# Fitting a nanobody to the charged helices of a DUF2383 protein

A surface rich in arginine and glutamate poses a chemical problem: its charges are comfortable in water, and a binder that covers them must offer something in return. Our target, a DUF2383 domain-containing protein from Terricaulis, mixes such charges with leucine and methionine along its helices.

Target sequence: MATRYADIPVLNHIATILTDARRLYHRAARLADDDRDVVNRIELTLGERSMLLTEIQERMRTLGEPPKPNGSMLGAAHMAFLDVRSVFERDVKSALVEVSRGEKYLSDELRKAMRREDVSADTRAFLGVVLDRIVSGEMRFAGKREEVEHRAL

Starting nanobody: QVQLVESGGGLVQPGGSLRLSCAASGSISSVFLMGWYRQAPGKQRELVAHILRSGPTFYADSVKGRFTISRDNAKNTVYLQMNSLKPEDTAVYYCNEERYSDIPDDDADDDFEVSWGQGTQVTVSS

Computed backbone of the complex, before any changes:
């Protein structure tokens, strides 16, 4: 009975996605700079995702993984995720779509991780807490996107 | 490039208070997130608190109810009020900031920049 299955690789994968999502959300906030309410919303999500990333790094440390170098908890990862999210239109609607897409990708990858047979029960429970926090944020963004779309008429 | 300078550290008895300051050399109006981290000897740097430019704050569980982060944009300064200090709070405290980059939107790799201060020592001796 192994006490450390694929927990560290799985946690690192989610941390990488969170790092990419934070980059996407910084970009989304710049696209939305004409709408202070939307910028504040995106920045709140950035703060929450920064906290989640810290919690994942702490858990990996508890499991015996040394933290990444460079004095930053955020690795300097470059992912195709960011490259394919470039859009022609740079407006508030596009910003909200990009955040929604990032949050959905993150939640989908969390669900995949939680379904793995080789993830420990303790780590699976932790991922469930992370997923709950992500899903709550997604619902708030979906409602805001519809509100902004009605204003653009 | 903004420079961050922490101050206000020192030696204090358990149960005491300290107020840390982090002065930025330039405007923090474009800084969307500022934070305090700490590193105890032989341990990794850990998050203590974040503050968004819109006001919301986030705290590590170990400091909730005892520490308060705040920012004063007119003075380009972030503060950490630390109350009910414990020996476990002994560490070097660093502030940081994340600000939007001036890089064009088509280059999404570095949409933000992170700056760190040099740190200030806090020692809580029992």
């Amino acid at each position: 009975m192994a006490t450390r299955y694929a927990d560290i690789p799985v946690l690192n994968h989610i941390a990488t996605i969170l790092t990419d999502a934070r980059r996407l959300y910084h970009r989304a906030a710049r696209l939305a700079d004409d709408d202070r309410d939307v910028v504040n919303r995106i920045e709140l999500t950035l703060g929450e995702r920064s906290m989640l990333l810290t919690e994942i790094q702490e858990r990996m440390r508890t499991l015996g993984e040394p933290p990444k170098p460079n004095g930053s908890m955020l690795g300097a990862a470059h992912m195709a995720f960011l490259d394919v999210r470039s859009v022609f239109e740079r407006d508030v609607k596009s910003a909200l779509v990009e955040v929604s897409r990032g949050e959905k990708y993150l939640s989908d990858e969390l669900r995949k991780a939680m379904r793995r047979e080789d993830v420990s029960a303790d780590t699976r429970a932790f991922l469930g807490v992370v997923l709950d926090r992500i899903v709550s944020g997604e619902m708030r963004f979906a409602g805001k996107r519809e509100e902004v779309e009605h204003r653009a008429l | 490039q903004v420079q961050l300078v922490e101050s206000g550290g020192g030696l204090v008895q358990p149960g005491g208070s300290l107020r840390l300051s982090c002065a930025a050399s330039g405007s923090i109006s474009s800084v969307f997130l500022m934070g305090w981290y700490r590193q105890a000897p032989g341990k990794q740097r850990e998050l203590v608190a974040h503050i968004l430019r819109s006001g919301p704050t986030f705290y590590a569980d170990s400091v909730k109810g005892r520490f308060t982060i705040s920012r004063d944009n007119a003075k380009n300064t972030v503060y950490l009020q630390m109350n009910s200090l414990k020996p476990e709070d002994t560490a070097v405290y660093y502030c940081n900031e994340e600000r939007y980059s001036d890089i064009p939107d088509d280059d999404a790799d570095d949409d933000f920049e992170v700056s760190w201060g040099q740190g200030t020592q806090v020692t809580v001796s029992s």

Numbering runs sequentially along each chain, without an antibody scheme. Every structure and effect here comes from computation, not measurement. Each design mutates the parent, meaning the best binder so far.

## 1. R53E, D111E and F112L

The binder's R53, in CDR2, forms a salt bridge with target E43. In CDR3, D111 grazes target R23, H26, R27 and R30, while F112 rests against R23 and H26. Do these mutations help or harm binding?

Prediction: They harm it.

No reliable pose emerges. Charge reversal beside E43 or loss of the aromatic ring could contribute, but the effects cannot be separated.

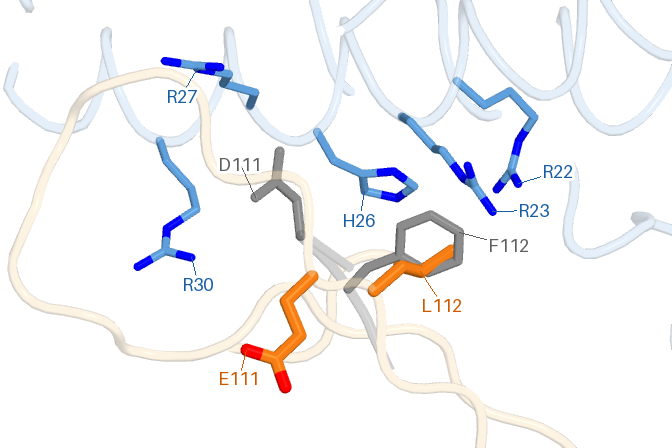
F112L and D111E on the parent's pose near target R23, H26 and R27, with old side chains gray, new ones orange and target residues blue. Here and below, any dashes link polar atoms that lie close in one sampled model; some don't hold up in repeat predictions, and the text doesn't count them.

## 2. A108L and D109I

In CDR3, A108 brushes target R27 and D109 brushes target R23. Is this greasier loop likely to gain or lose affinity?

Prediction: Likely to lose it.

The pose shifts. L108 grazes R23 and I109 makes a backbone hydrogen bond to it, but binder S101 loses its own to target R30, perhaps a poor trade.

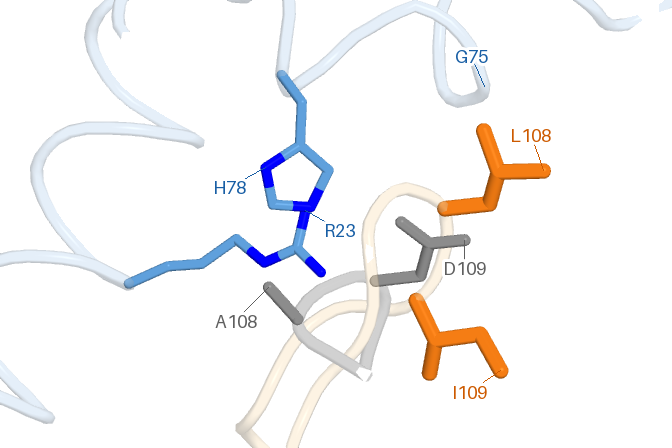
A108L and D109I with target R23, G75 and H78.

## 3. F58N

The binder's F58, in CDR2, lies against target G47, E48 and M51. True or false: would F58N boost affinity?

Prediction: False; affinity drops sharply.

The model finds no convincing pose. Small, polar asparagine probably cannot replace the ring's packing surface.

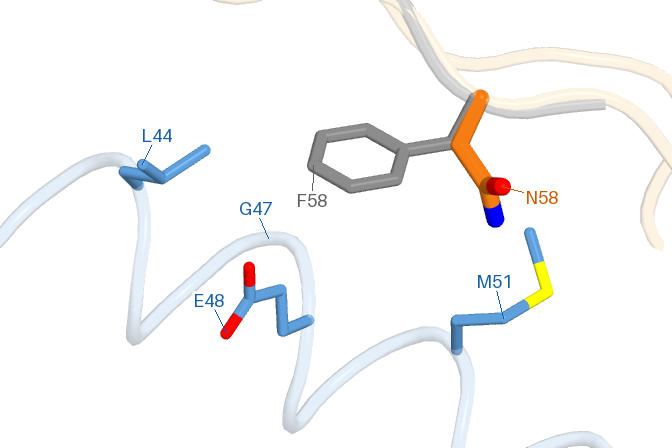
F58N on the parent's pose by target G47, E48 and M51.

## 4. F58H

Histidine now replaces that same ring over target G47, E48 and M51. Would F58H bind better or worse than the parent?

Prediction: Better, and it becomes the parent.

In a shifted pose, H58 packs against and hydrogen-bonds to target E55 and R133. Binder L52 moves from target L44 to M51, while Y100 and F112 reach target L46. Binder R53 and Y100 lose their bonds to E43. Histidine seems to suit this spot by combining a ring with polar atoms.

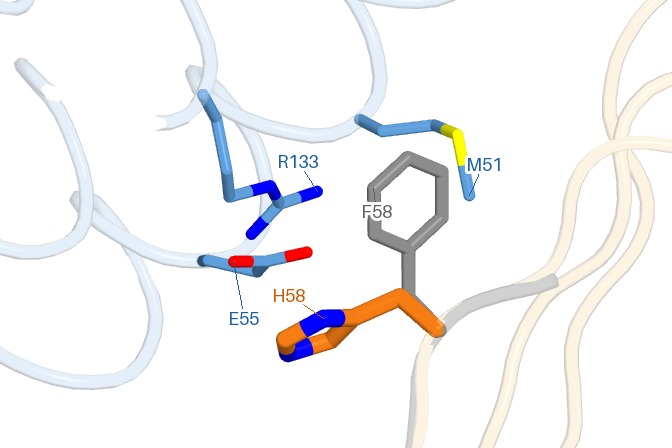
F58H with target M51, E55 and R133.

## 5. D105E and D107E

Neither CDR3 aspartate has a steady target contact. Does lengthening both help or harm?

Prediction: It helps, and both mutations carry forward.

E105 forms a salt bridge with target R30, while E107 stays unengaged. Extra reach at 105 is a plausible explanation, though neither mutation is tested alone.

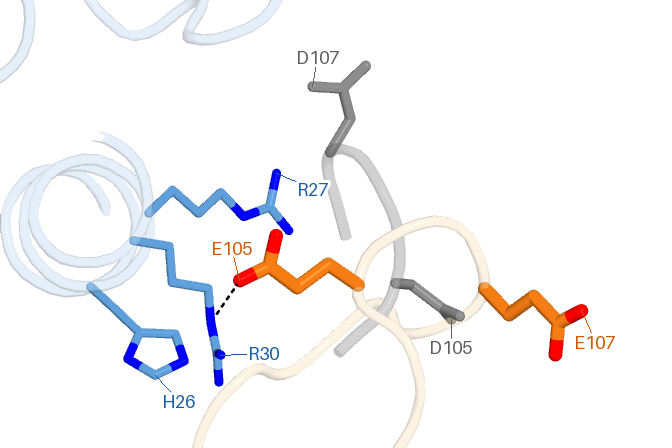
D105E and D107E near target H26, R27 and R30.

## 6. L33S, S54Y and Y100S

Binder L33, in CDR1, sits against target S50. S54, in CDR2, skims target L44, and Y100, in CDR3, covers target H26 and L46. Is affinity likely to rise or fall?

Prediction: Likely to fall steeply.

No dependable pose remains. Two packing side chains shrink while a marginal one grows, and any of the three could be responsible.

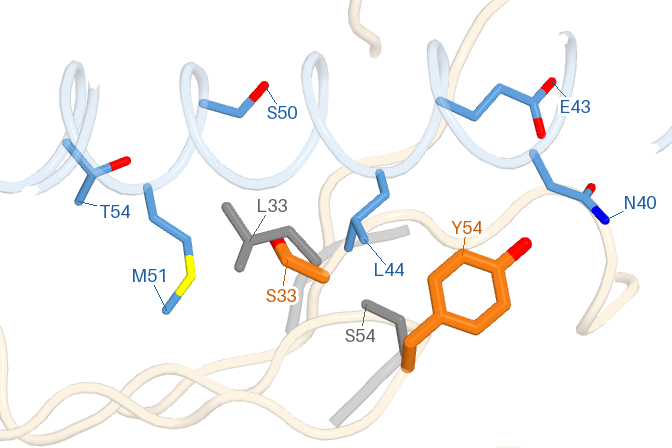
S54Y and L33S on the parent's pose near target L44 and S50.

## 7. L52S

The binder's L52, in CDR2, spans target G47, E48 and M51. True or false: would serine raise affinity?

Prediction: False; it falls a long way.

S52 touches only G47. The binder's R53 regains its bridge to E43, but its D111 loses target H26 and R27. Glycine leaves space on a helix surface, and leucine probably fills it while also reaching M51.

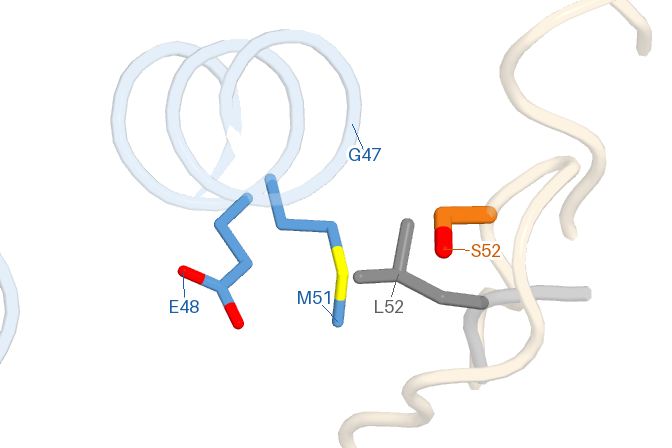
L52S with target G47, E48 and M51.

## 8. L33T

Here the CDR1 leucine against target S50 changes alone. Would L33T bind better or worse?

Prediction: Much worse.

The complex has no trustworthy pose. Shorter, more polar threonine may fail to fill the space or to support the loop.

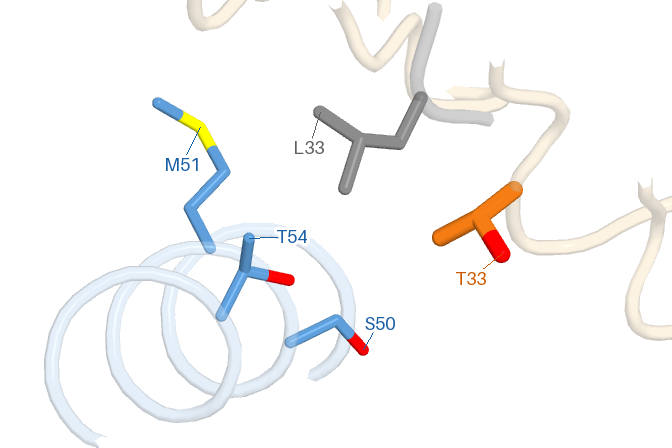
L33T near target S50, M51 and T54.

## 9. A108L and D109V

In this parent, binder A108 has no lasting contact and D109 just reaches target R23. Do the mutations help or harm?

Prediction: They harm binding badly.

Both new side chains merely graze target R27. The contacts do not explain so large a loss.

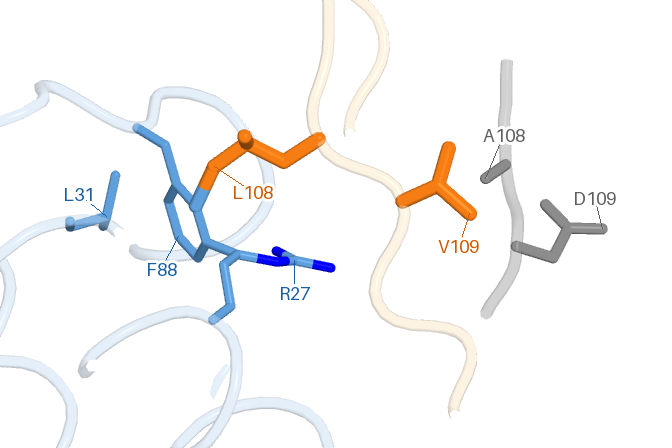
A108L and D109V with target R27, L31 and F88.

## 10. S54V and A108L

Binder S54 lightly touches target L44, and A108 is free. Is this pair likely to gain or lose affinity?

Prediction: Likely to lose a great deal.

V54 packs against L44 and L108 against target R85. However, binder H50 loses a hydrogen bond to target E55, and binder L47 stops packing against target E58. The new contacts may come at the expense of better ones.

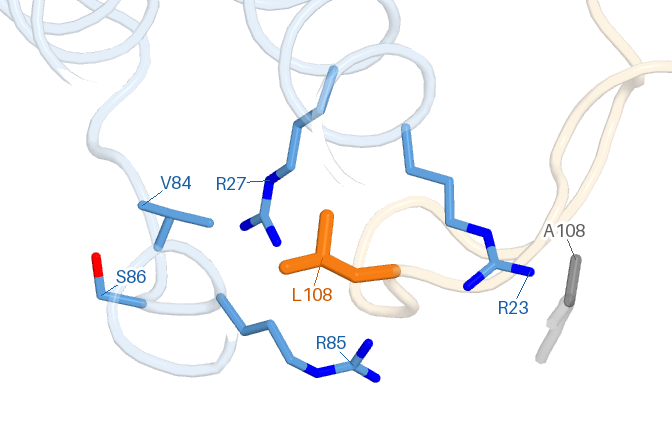
A108L with target R23, R27 and R85.

## 11. F32I, D109V and V114T

Binder F32, in CDR1, leans on target L46 and S50. In CDR3, D109 brushes target R23 and V114 has no steady partner. True or false: would this trio boost affinity?

Prediction: True, and this is the new parent.

I32 keeps L46, while V109 and T114 make no stable contacts. Binder E105 adds a salt bridge to target R27, and binder R45 no longer sits close to the like-charged target R61. Those changes may explain the gain, but no single mutation earns the credit.

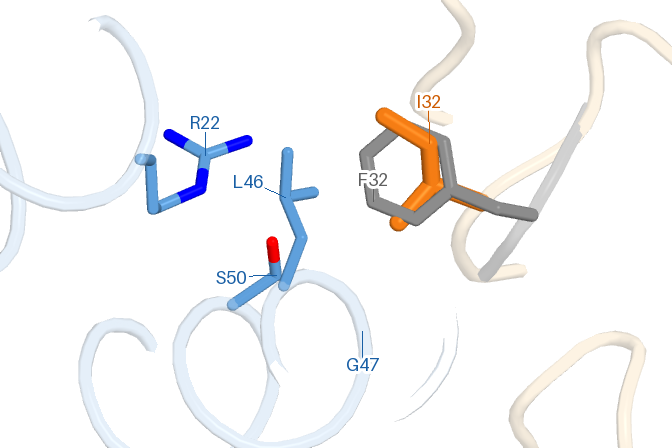
F32I with target L46 and S50.

## 12. F112P

The CDR3 ring of F112 contacts target R22, R23, H26 and L46. Would proline bind better or worse?

Prediction: Far worse.

The pose shifts and P112 retains only R22. The binder's E105 and D110 lose their bridges to R30 and R23 respectively. Proline removes a broad surface and restricts the backbone, probably displacing the loop.

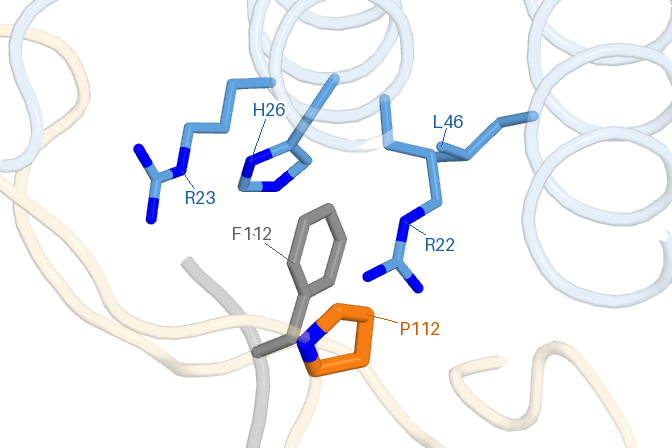
F112P with target R22, R23, H26 and L46.

## 13. D110G

Binder D110, in CDR3, pairs with target R23. Does glycine help or harm?

Prediction: It harms.

G110 makes no steady contact, and binder E105 stops packing against target R30. The missing charge and a looser loop may both matter.

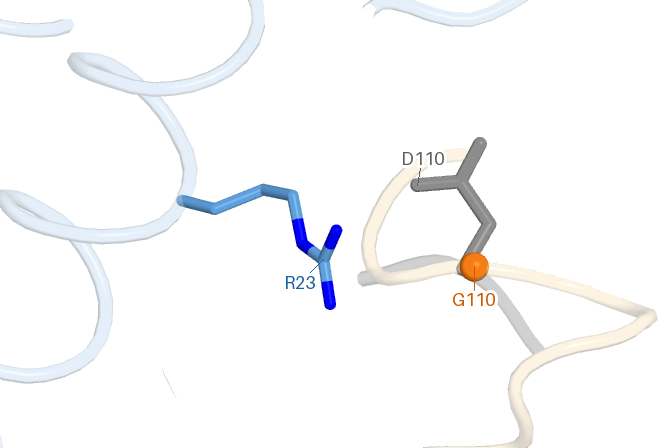
D110G beside target R23.

## 14. P56V

Binder P56, in CDR2, only skims target M51. Is P56V likely to gain or lose affinity?

Prediction: Likely to lose heavily.

No credible pose appears. Such a light contact cannot explain this, so proline may be holding the loop in shape.

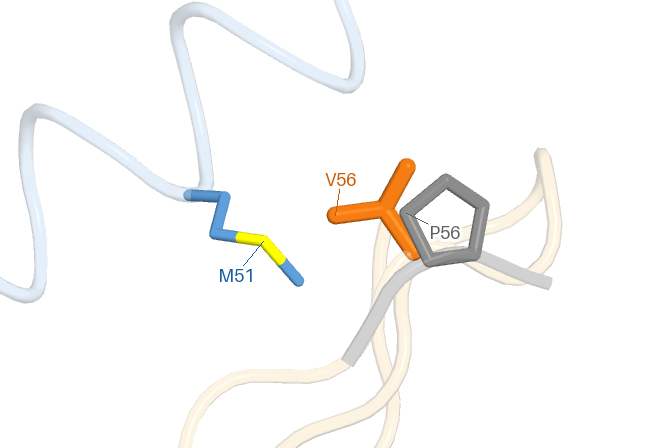
P56V on the parent's pose near target M51.

## 15. H58I

Binder H58 hydrogen-bonds to target E55 and packs against it. True or false: would isoleucine boost affinity?

Prediction: False; affinity stays about level, and the parent stays.

The binder adopts a different pose, with I58 against target L44, G47 and E48. Nonpolar packing apparently makes up for the lost hydrogen bond.

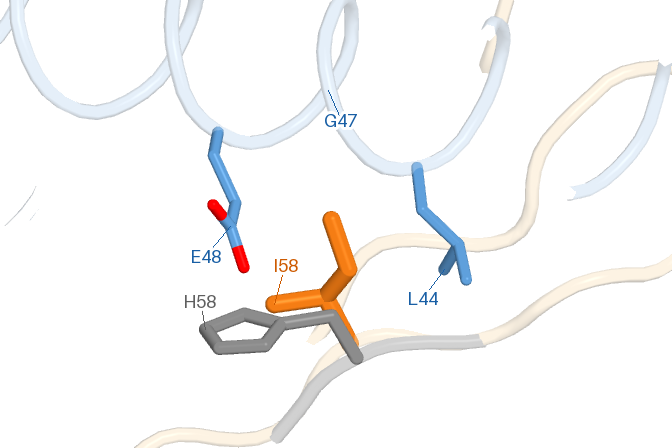
H58I with target L44, G47 and E48.

## 16. H58I and A108L

The same replacement of the histidine at target E55 now accompanies a mutation of the binder's unengaged A108. Would this bind better or worse?

Prediction: Neither; about the same, so the parent is kept.

Again the pose differs, with I58 on target L44, G47 and E48, while L108 grazes target V84. Leucine adds no evident benefit here, but it is not always harmful.

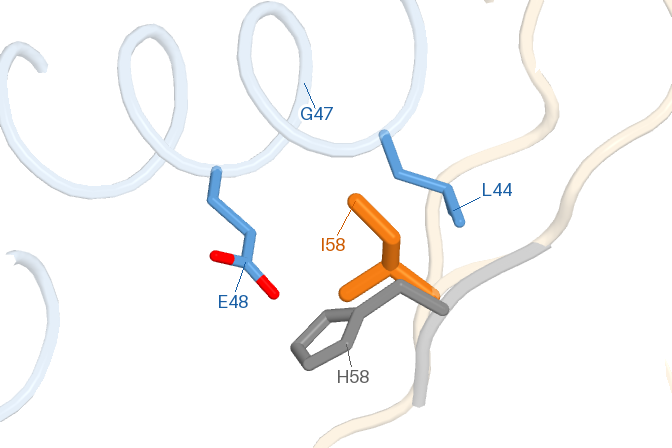
H58I in the double mutant, with target L44, G47 and E48.

## 17. E98T, Y100F and D110E

In CDR3, E98 bridges to target R22, Y100 covers target H26 and L46, and D110 bridges to target R23. Do these mutations help or harm?

Prediction: They harm binding severely.

In a shifted pose, T98 only brushes target R22 and T54, and E110 takes over the R22 bridge, leaving R23. F100 keeps H26, but both it and binder I32 lose L46. The combined loss of pairing and packing probably explains the drop.

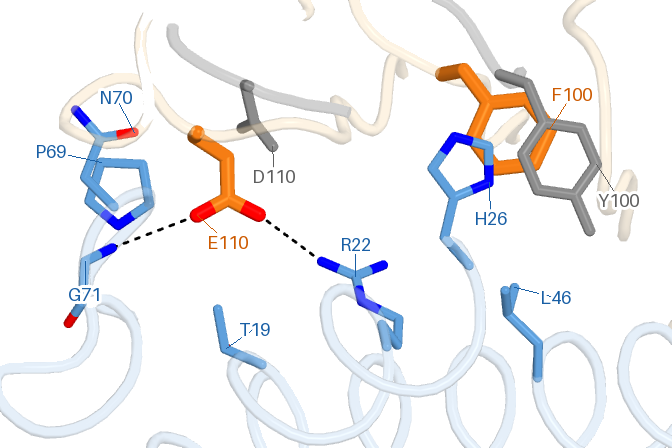
D110E and Y100F near target R22, H26 and L46.

## What this target wants

Design 11 is the best overall, with a confidently modelled interface and far better predicted binding than the start. It carries F32I, F58H, D105E, D107E, D109V and V114T.

Final sequence: QVQLVESGGGLVQPGGSLRLSCAASGSISSVILMGWYRQAPGKQRELVAHILRSGPTHYADSVKGRFTISRDNAKNTVYLQMNSLKPEDTAVYYCNEERYSDIPEDEAVDDFETSWGQGTQVTVSS

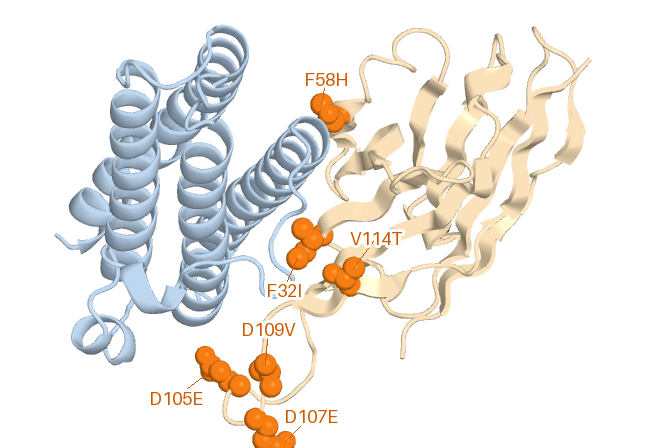
The final complex, with the target pale blue, the binder pale orange and mutated side chains as orange spheres.

The predictions favor an acidic CDR3 facing the target's arginines: E98 with R22, D110 with R23, D111 with R27, and E105 with R27 and R30. Beside these, they favor aromatic bulk, with binder Y100 and F112 covering target H26 and L46, and I32 also meeting L46.

Around target M51, the modelled interface relies on the binder's leucines at 33 and 52, joined by its H50, while framework L47 holds target E58. Binder position 58 appears to need a side chain that packs well: histidine against target E55, or isoleucine in another pose.

The predictions argue against small polar replacements at binder positions 33, 52 and 58, and against giving up P56, D110 or F112. Added grease at 108 brings no predicted gain in any combination tried.